# A helical minibinder against a GAF domain-containing protein

The starting design is a 68-residue minibinder that lays two helices against a GAF domain-containing protein from Alphaproteobacteria.

Target sequence: MSVGLAPRPANEEQRVKAVVKTGLIDAPNPELFQVYCDLAKDITGYGNATFSLYDGEMKCEMALTDGGHPDPNRKVGDKVPRTEHNICAYVLLDPEPLIMADVTKHPIWKNHPNASPSGYAGFPVINKDNFALGTLCMFNLEEPKELSEHQIELVKKIASNIAHLLDIQIQQKEMTSQKILEALIQFRRVNENLLIEDFQSFVSLSADLKIDLDNAKRLIDARLCDFDDKGAVIVSSKGVELQRSMKIETKPMRKIKMSGDDASALIDQMFNELE

Starting binder sequence: MTKEEKLEEILYDLLSKFYDYAQAFFNKNGIEYNDDDLERFVLQLFLKVLDKFIKYFNKPFEEIKEEE

The two are predicted to dock like this:
Amino acid sequence: MSVGLAPRPANEEQRVKAVVKTGLIDAPNPELFQVYCDLAKDITGYGNATFSLYDGEMKCEMALTDGGHPDPNRKVGDKVPRTEHNICAYVLLDPEPLIMADVTKHPIWKNHPNASPSGYAGFPVINKDNFALGTLCMFNLEEPKELSEHQIELVKKIASNIAHLLDIQIQQKEMTSQKILEALIQFRRVNENLLIEDFQSFVSLSADLKIDLDNAKRLIDARLCDFDDKGAVIVSSKGVELQRSMKIETKPMRKIKMSGDDASALIDQMFNELE
Amino acid sequence: MTKEEKLEEILYDLLSKFYDYAQAFFNKNGIEYNDDDLERFVLQLFLKVLDKFIKYFNKPFEEIKEEE
């Protein structure tokens, strides 16, 4: 006997697009959200707090506290179907939280196949555009537990803060992506003969990295580069104007140097971890 | 839609994915960073990947398709 799907919100198509924009479904980042799960657990006294995002098909685990989850093996990155038995999937349907001091006393959820005398509280995570991207859900297994009005209001604020963090993360990603793309576009407009490897070389000069004379020909022809007194390739005055207009960050101000050479080992490590 | 506009959409999507993976990687490995550090890493990652696909980005779209 197959299990049916949970109902979807009326705005599901646009809601899913907003979730995909987070980039978190396939690249979870639990460090961003762990403090909110920990705080929700401490405020309520519940045994577990879990933050999840929901794409079109799956509930996707973003962060959770240790222990106290109905599935003892549940971890970050796990995905489970949005079935009619997934209570958290129903939290997406209503801006108000679903709070059950005892699941066995709820008029509907008492009939859940795994209903037990447990506390449950699910809070929708709603972004600035009124899309329920996910849930902050808490479980108190085999121990019914009331939440005070004050506890509920505090967890609502935590869910709201998660939503604000998601909006900020999306905004920062979009700004960075657009900034790099616009720098490339501006570069290509200088001269139709410029190639992508010329952009690579020009960025290297902006980062105070050396380039080969063979790689500088088109940059010199476009007047973006010139020669110094020793015959080394330098950025021209026109090139400096372009660097200012491109606005991309090329010099590190942090503990970790992010020049092209310094980044290569970290990039290799990142790709090795994808295996 | 022009071929340039389609290429720009593809490049934007790649940059967005590089951002997501880079941020997750830094946080997983306990690497502290600010916005500028992450931007520089995404830029270097983008350039490294583009180097592998240079013939597709430097040739007209129709020429690249005919070679494949």

Binder helix 1 runs along the target helix bearing K173, S177 and L181. Helix 2 covers a hydrophobic patch around target I180, F199 and V203, and also meets target M258 and I267.

All structures and outcomes here are computed, and none comes from a binding measurement. Each step is compared with the parent sequence, the best design up to that point. Substitutions always refer to the binder.

## Helix 2 and its neighbors

Step 1 combines E39D, Q44L and K48E, and predicted affinity is much lower. In the parent sequence, E39 and K48 form salt bridges with target K179 and D268, while Q44 rests on target A263. Shortening one partner and reversing the other's charge could undo both bridges, but the variant cannot be placed reliably, so this is conjecture. The parent sequence stays.

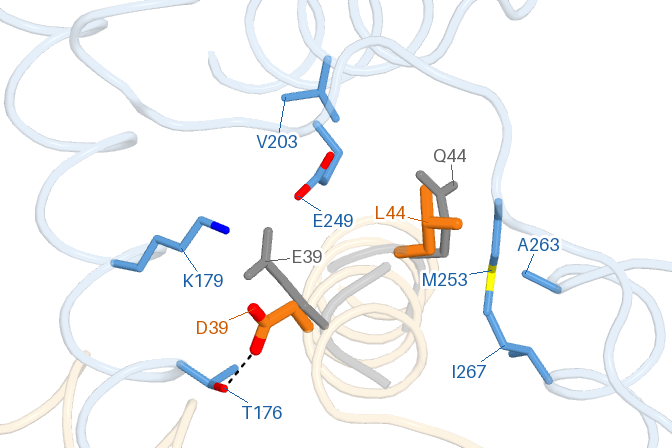
E39D and Q44L near target T176, K179 and A263, with old side chains gray, new ones orange and target residues blue. In every panel, a dashed line is a polar contact in that particular model; the text follows the consensus of the predictions, so the two can differ.

Step 2, Q23H with L43M, leaves predicted affinity about the same. H23 trades a hydrogen bond to target Q169 for packing against Q169 and L32. M43 keeps the leucine's contacts with target I180 and V203 and adds F199, suggesting room for a longer nonpolar side chain. Neither is retained.

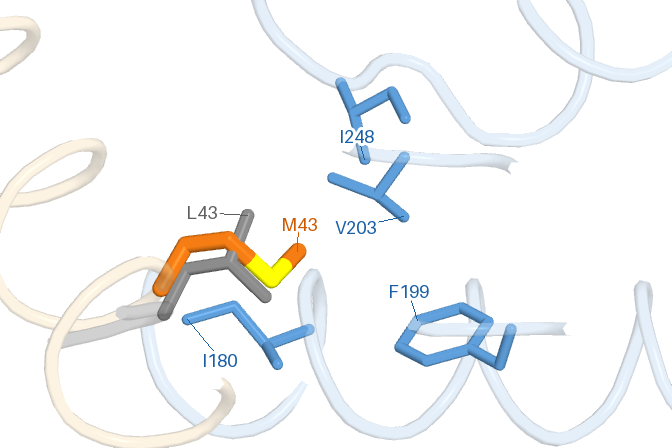
L43M among target I180, F199, V203 and I248.

In step 3, L43M, L47A and K48D are expected to hurt greatly, and are dropped. The binder shifts. A47 still meets target F199 and V203, but with a much smaller side chain, and its backbone bond to target Q200 is gone. D48 loses the lysine's links to target S264, I267 and D268. Since L43M was tolerated in step 2, the other two are the likelier causes.

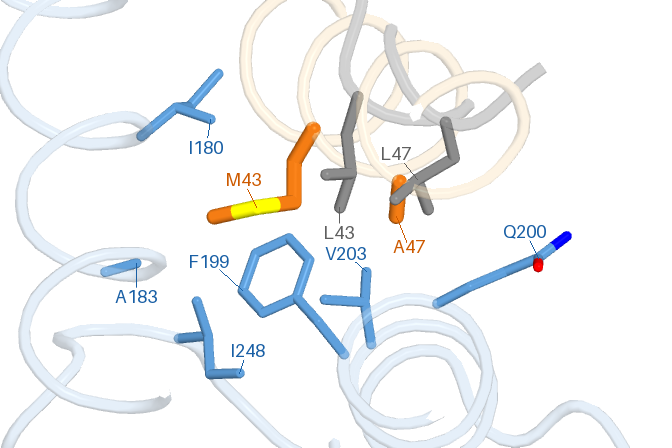
L43M and L47A beside target I180, F199, Q200 and V203.

## The rim and the face of helix 1

Step 4 introduces D20N, N27L and N58D, and predicted affinity is higher. N20 gives up a salt bridge with target K173 and instead hydrogen-bonds to the backbone of target T22 and G23; an amide can donate to backbone carbonyls, as a carboxylate cannot. L27 exchanges a hydrogen bond to target N29 for packing on target E31 and L32. D58 only grazes the target. Their separate effects are unknown, and all three enter the parent sequence.

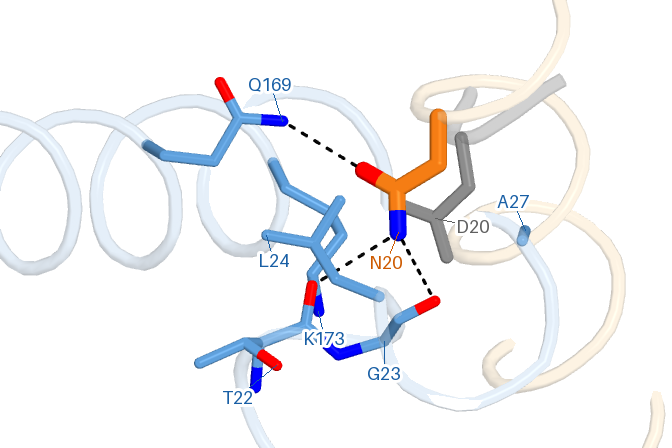
D20N near target T22, G23 and K173.

With F25Y, I54A and F57Y, step 5 is expected to help. Yet Y25 loses most of the phenylalanine's packing around target L266 and M270, A54 leaves target I196, and Y57 keeps target R188 and I196 but loses L184. Elsewhere, L50 gains target F199 and N20 packs on target K173. The contacts do not readily explain the improvement. The set is carried forward.

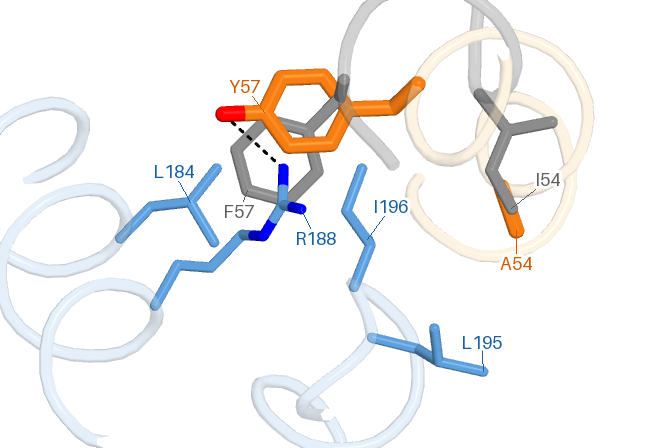
F57Y and I54A near target L184, R188 and I196.

Step 6 makes K17F and A24S, and predicted affinity is far lower. K17 only brushes target M270 and L274, and F17 finds no lasting partner. S24 weakens the alanine's contact with target N29, and N20 loses target K173. These modest changes hardly account for so large a drop. Both substitutions are discarded.

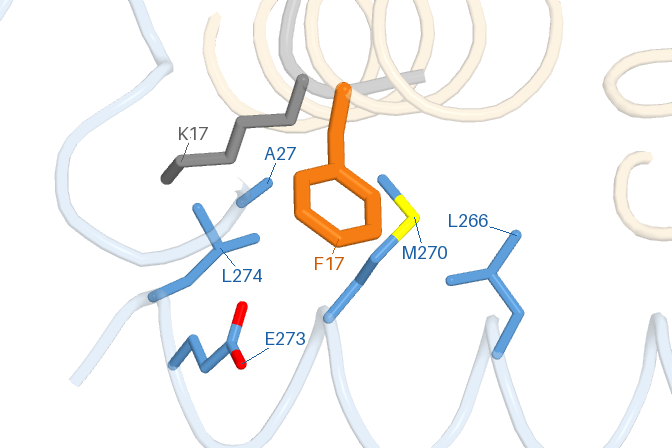
K17F near target M270, E273 and L274.

Y12H, L15F and F41L, in step 7, are expected to hurt. H12 hydrogen-bonds to target Q178, but both it and F15 lose target L181, and the backbone bond between S16 and target S177 disappears. L41 keeps target M258 but trades M253 and L266 for I256. A poorer fit along helix 1 may be responsible. The parent sequence is unchanged.

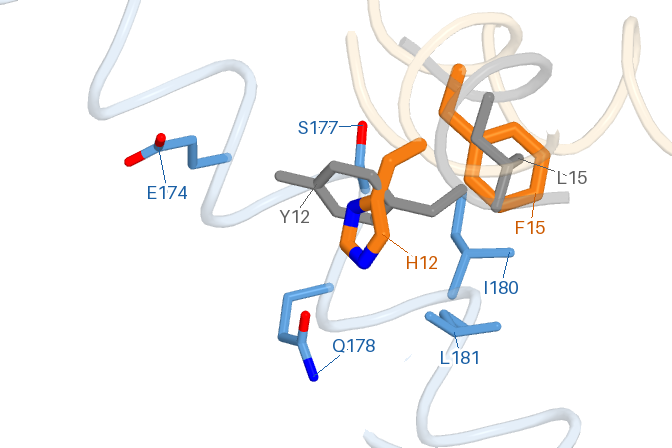
Y12H and L15F against target S177, Q178, I180 and L181.

## The hydrophobic patch and its borders

Step 8 pairs L43F with F61E, giving higher predicted affinity. F43 keeps the contacts that leucine now makes with target I180, I248 and T250, and adds F199 and V203. Q44 gains a hydrogen bond to the backbone of target T250. A ring plausibly fills this hollow better than leucine or methionine. Position 61 has no stable target contact before or after, though its effect is not isolated. Both join the parent sequence.

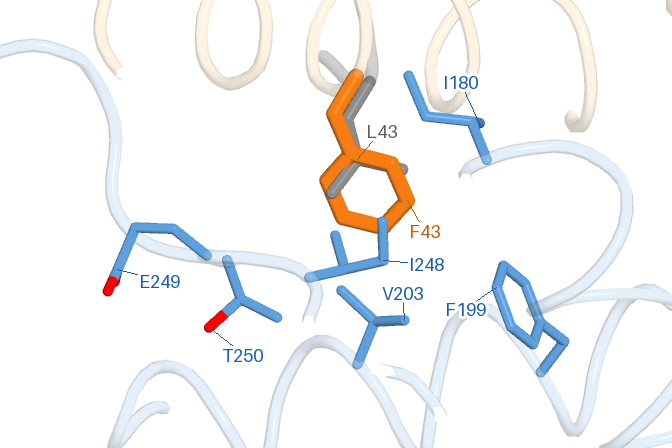
L43F among target I180, F199, V203, I248 and T250.

For step 9, which brings F46W, D51M and E61L, predicted affinity is lower. W46 adds target F199 to I180 and L184, and L61 reaches target R188. M51 packs on target I196 and E197 but forfeits the aspartate's hydrogen bond to target Q200, while Y12 slips off target Q178 and L181. The added nonpolar contact apparently does not compensate, and the set is left behind.

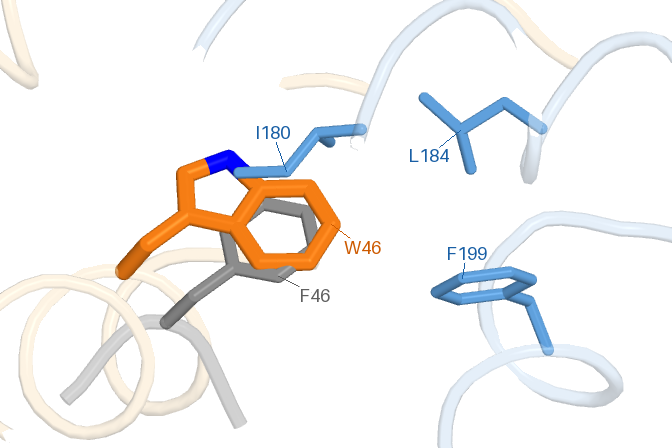
F46W beside target I180, L184 and F199.

Step 10 tries E4R, F41L and L50A, which are expected to hurt severely. R4 turns a salt bridge with target R188 into a meeting of like charges. L41 loses target M258, and A50 loses target I196 and F199, keeping only Q200. Repulsion and thinner packing could both contribute. None is kept.

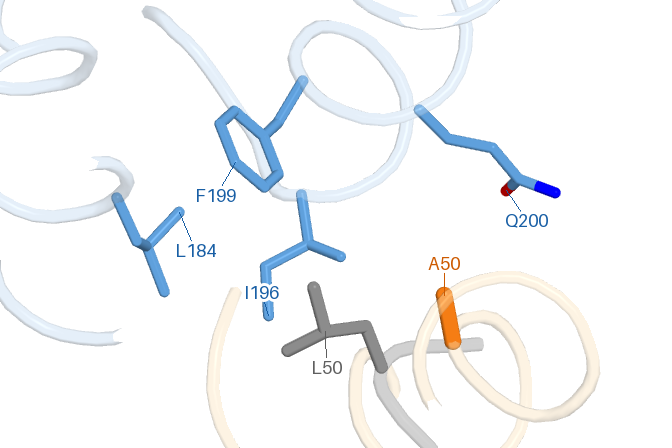
L50A near target I196, F199 and Q200.

After Y12K, A24T and K48W in step 11, predicted affinity is much lower. K12 holds target L181 but loses S177 and Q178, and the S16 backbone bond breaks. T24 hydrogen-bonds to target N29, while W48 leaves target I267 for the stretch from M258 to A263. Each of these positions has also been altered in an earlier unfavorable set, so none can be singled out. The parent sequence stands.

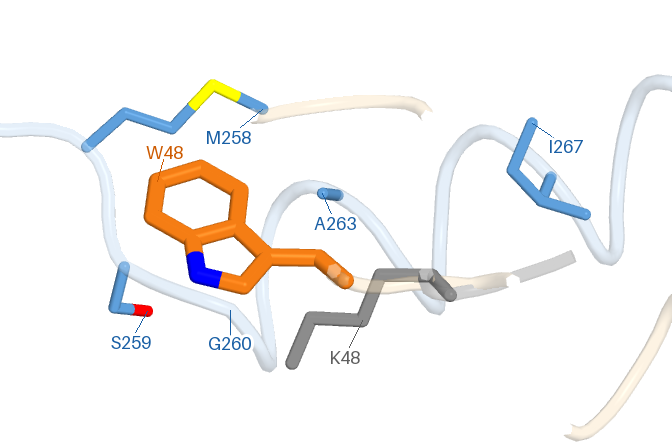
K48W near target M258, S259, G260, A263 and I267.

## Helix 1 along the target helix

Step 12, L15V with V49E, brings no clear change in predicted affinity. The binder shifts, and V15 meets target K173, T176 and S177 instead of S177, I180 and L181. L11 picks up target I180, perhaps compensating. E49 loses target F271 and lies near the like-charged D268, without an evident net penalty. Neither is adopted.

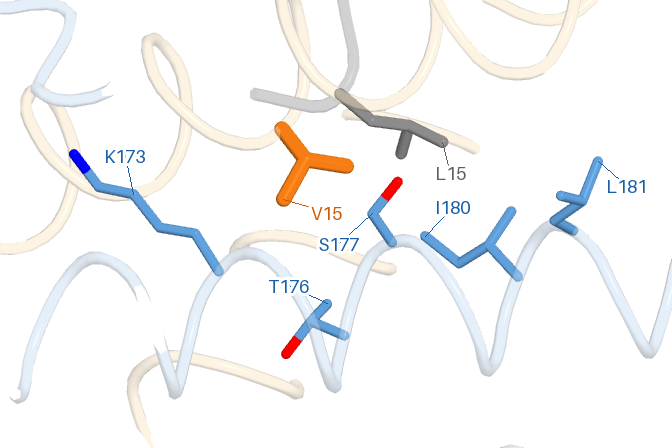
L15V along target K173, T176, S177, I180 and L181.

In step 13, I10F, Y19F and D51L are expected to hurt substantially. F10 gains target L274, and F19 preserves the tyrosine's packing on target Q172, K173 and T176. L51 packs on target E197 and Q200 but cannot keep the side-chain hydrogen bond to Q200, and D58 loses its bond to the target E197 backbone. As in step 9, losing a polar group at position 51 may matter. The set is rejected.

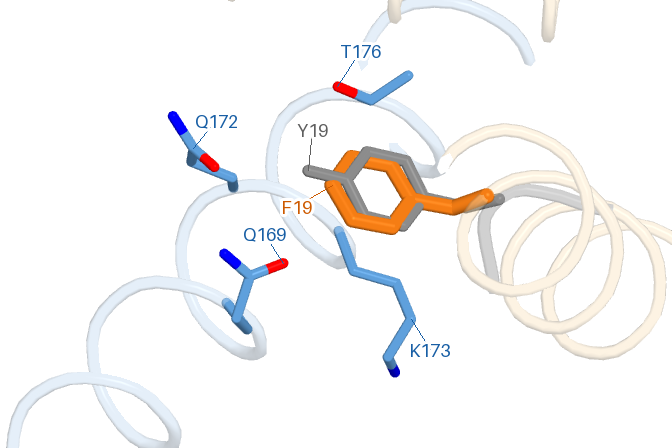
Y19F beside target Q172, K173 and T176.

Step 14 combines L15V and Y21I, and predicted affinity is essentially unchanged. V15 again moves toward target K173 and T176 as L11 takes up target I180. I21 keeps target L266 and adds M270. Y12 loses target Q178 and L181, as it also does in step 12, so those contacts seem dispensable in this arrangement. The parent sequence remains.

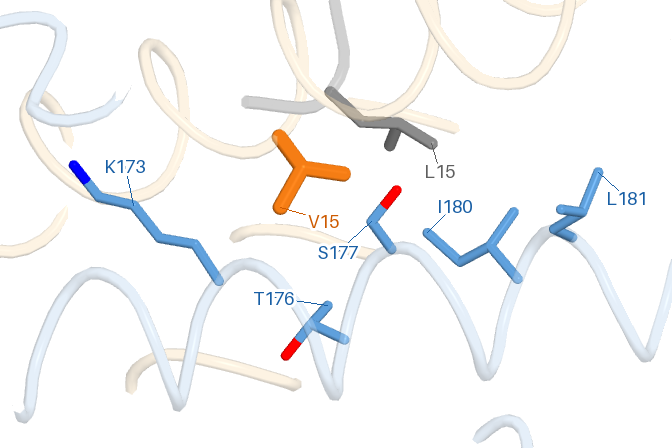
L15V near target K173, T176, S177 and I180.

## The assembled interface

The best design is that of step 8, carrying D20N, F25Y, N27L, L43F, I54A, F57Y, N58D and F61E. Its predicted affinity is far higher than the starting design's, and its interface is modelled with confidence.

Final binder sequence: MTKEEKLEEILYDLLSKFYNYAQAYFLKNGIEYNDDDLERFVFQLFLKVLDKFAKYYDKPEEEIKEEE

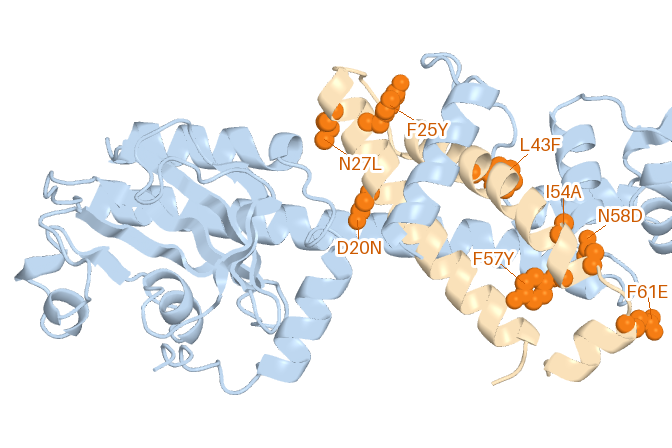
The final complex, with the target pale blue, the binder pale orange and side chains that differ from the start as orange spheres.

The predictions favor a well-filled hydrophobic core, with binder F43, F46, L47 and L50 over target I180, L184, I196, F199 and V203, and F41 against target I256 and M258. On helix 1, they favor Y12 and an aliphatic residue at position 15, leucine or valine, along the target helix around S177. At the rim, they favor N20 against the target backbone and L27 beside target L32.

Around the core, the favored designs keep binder E4 opposite target R188, E39 opposite target K179, D51 bonded to target Q200, and lysine at position 48. The predictions disfavor sets that shrink binder positions 41, 47 or 50, reverse the charge at 4 or 48, add a hydroxyl at 24, or make 51 nonpolar. Because substitutions come in groups, these preferences are inferences about each position.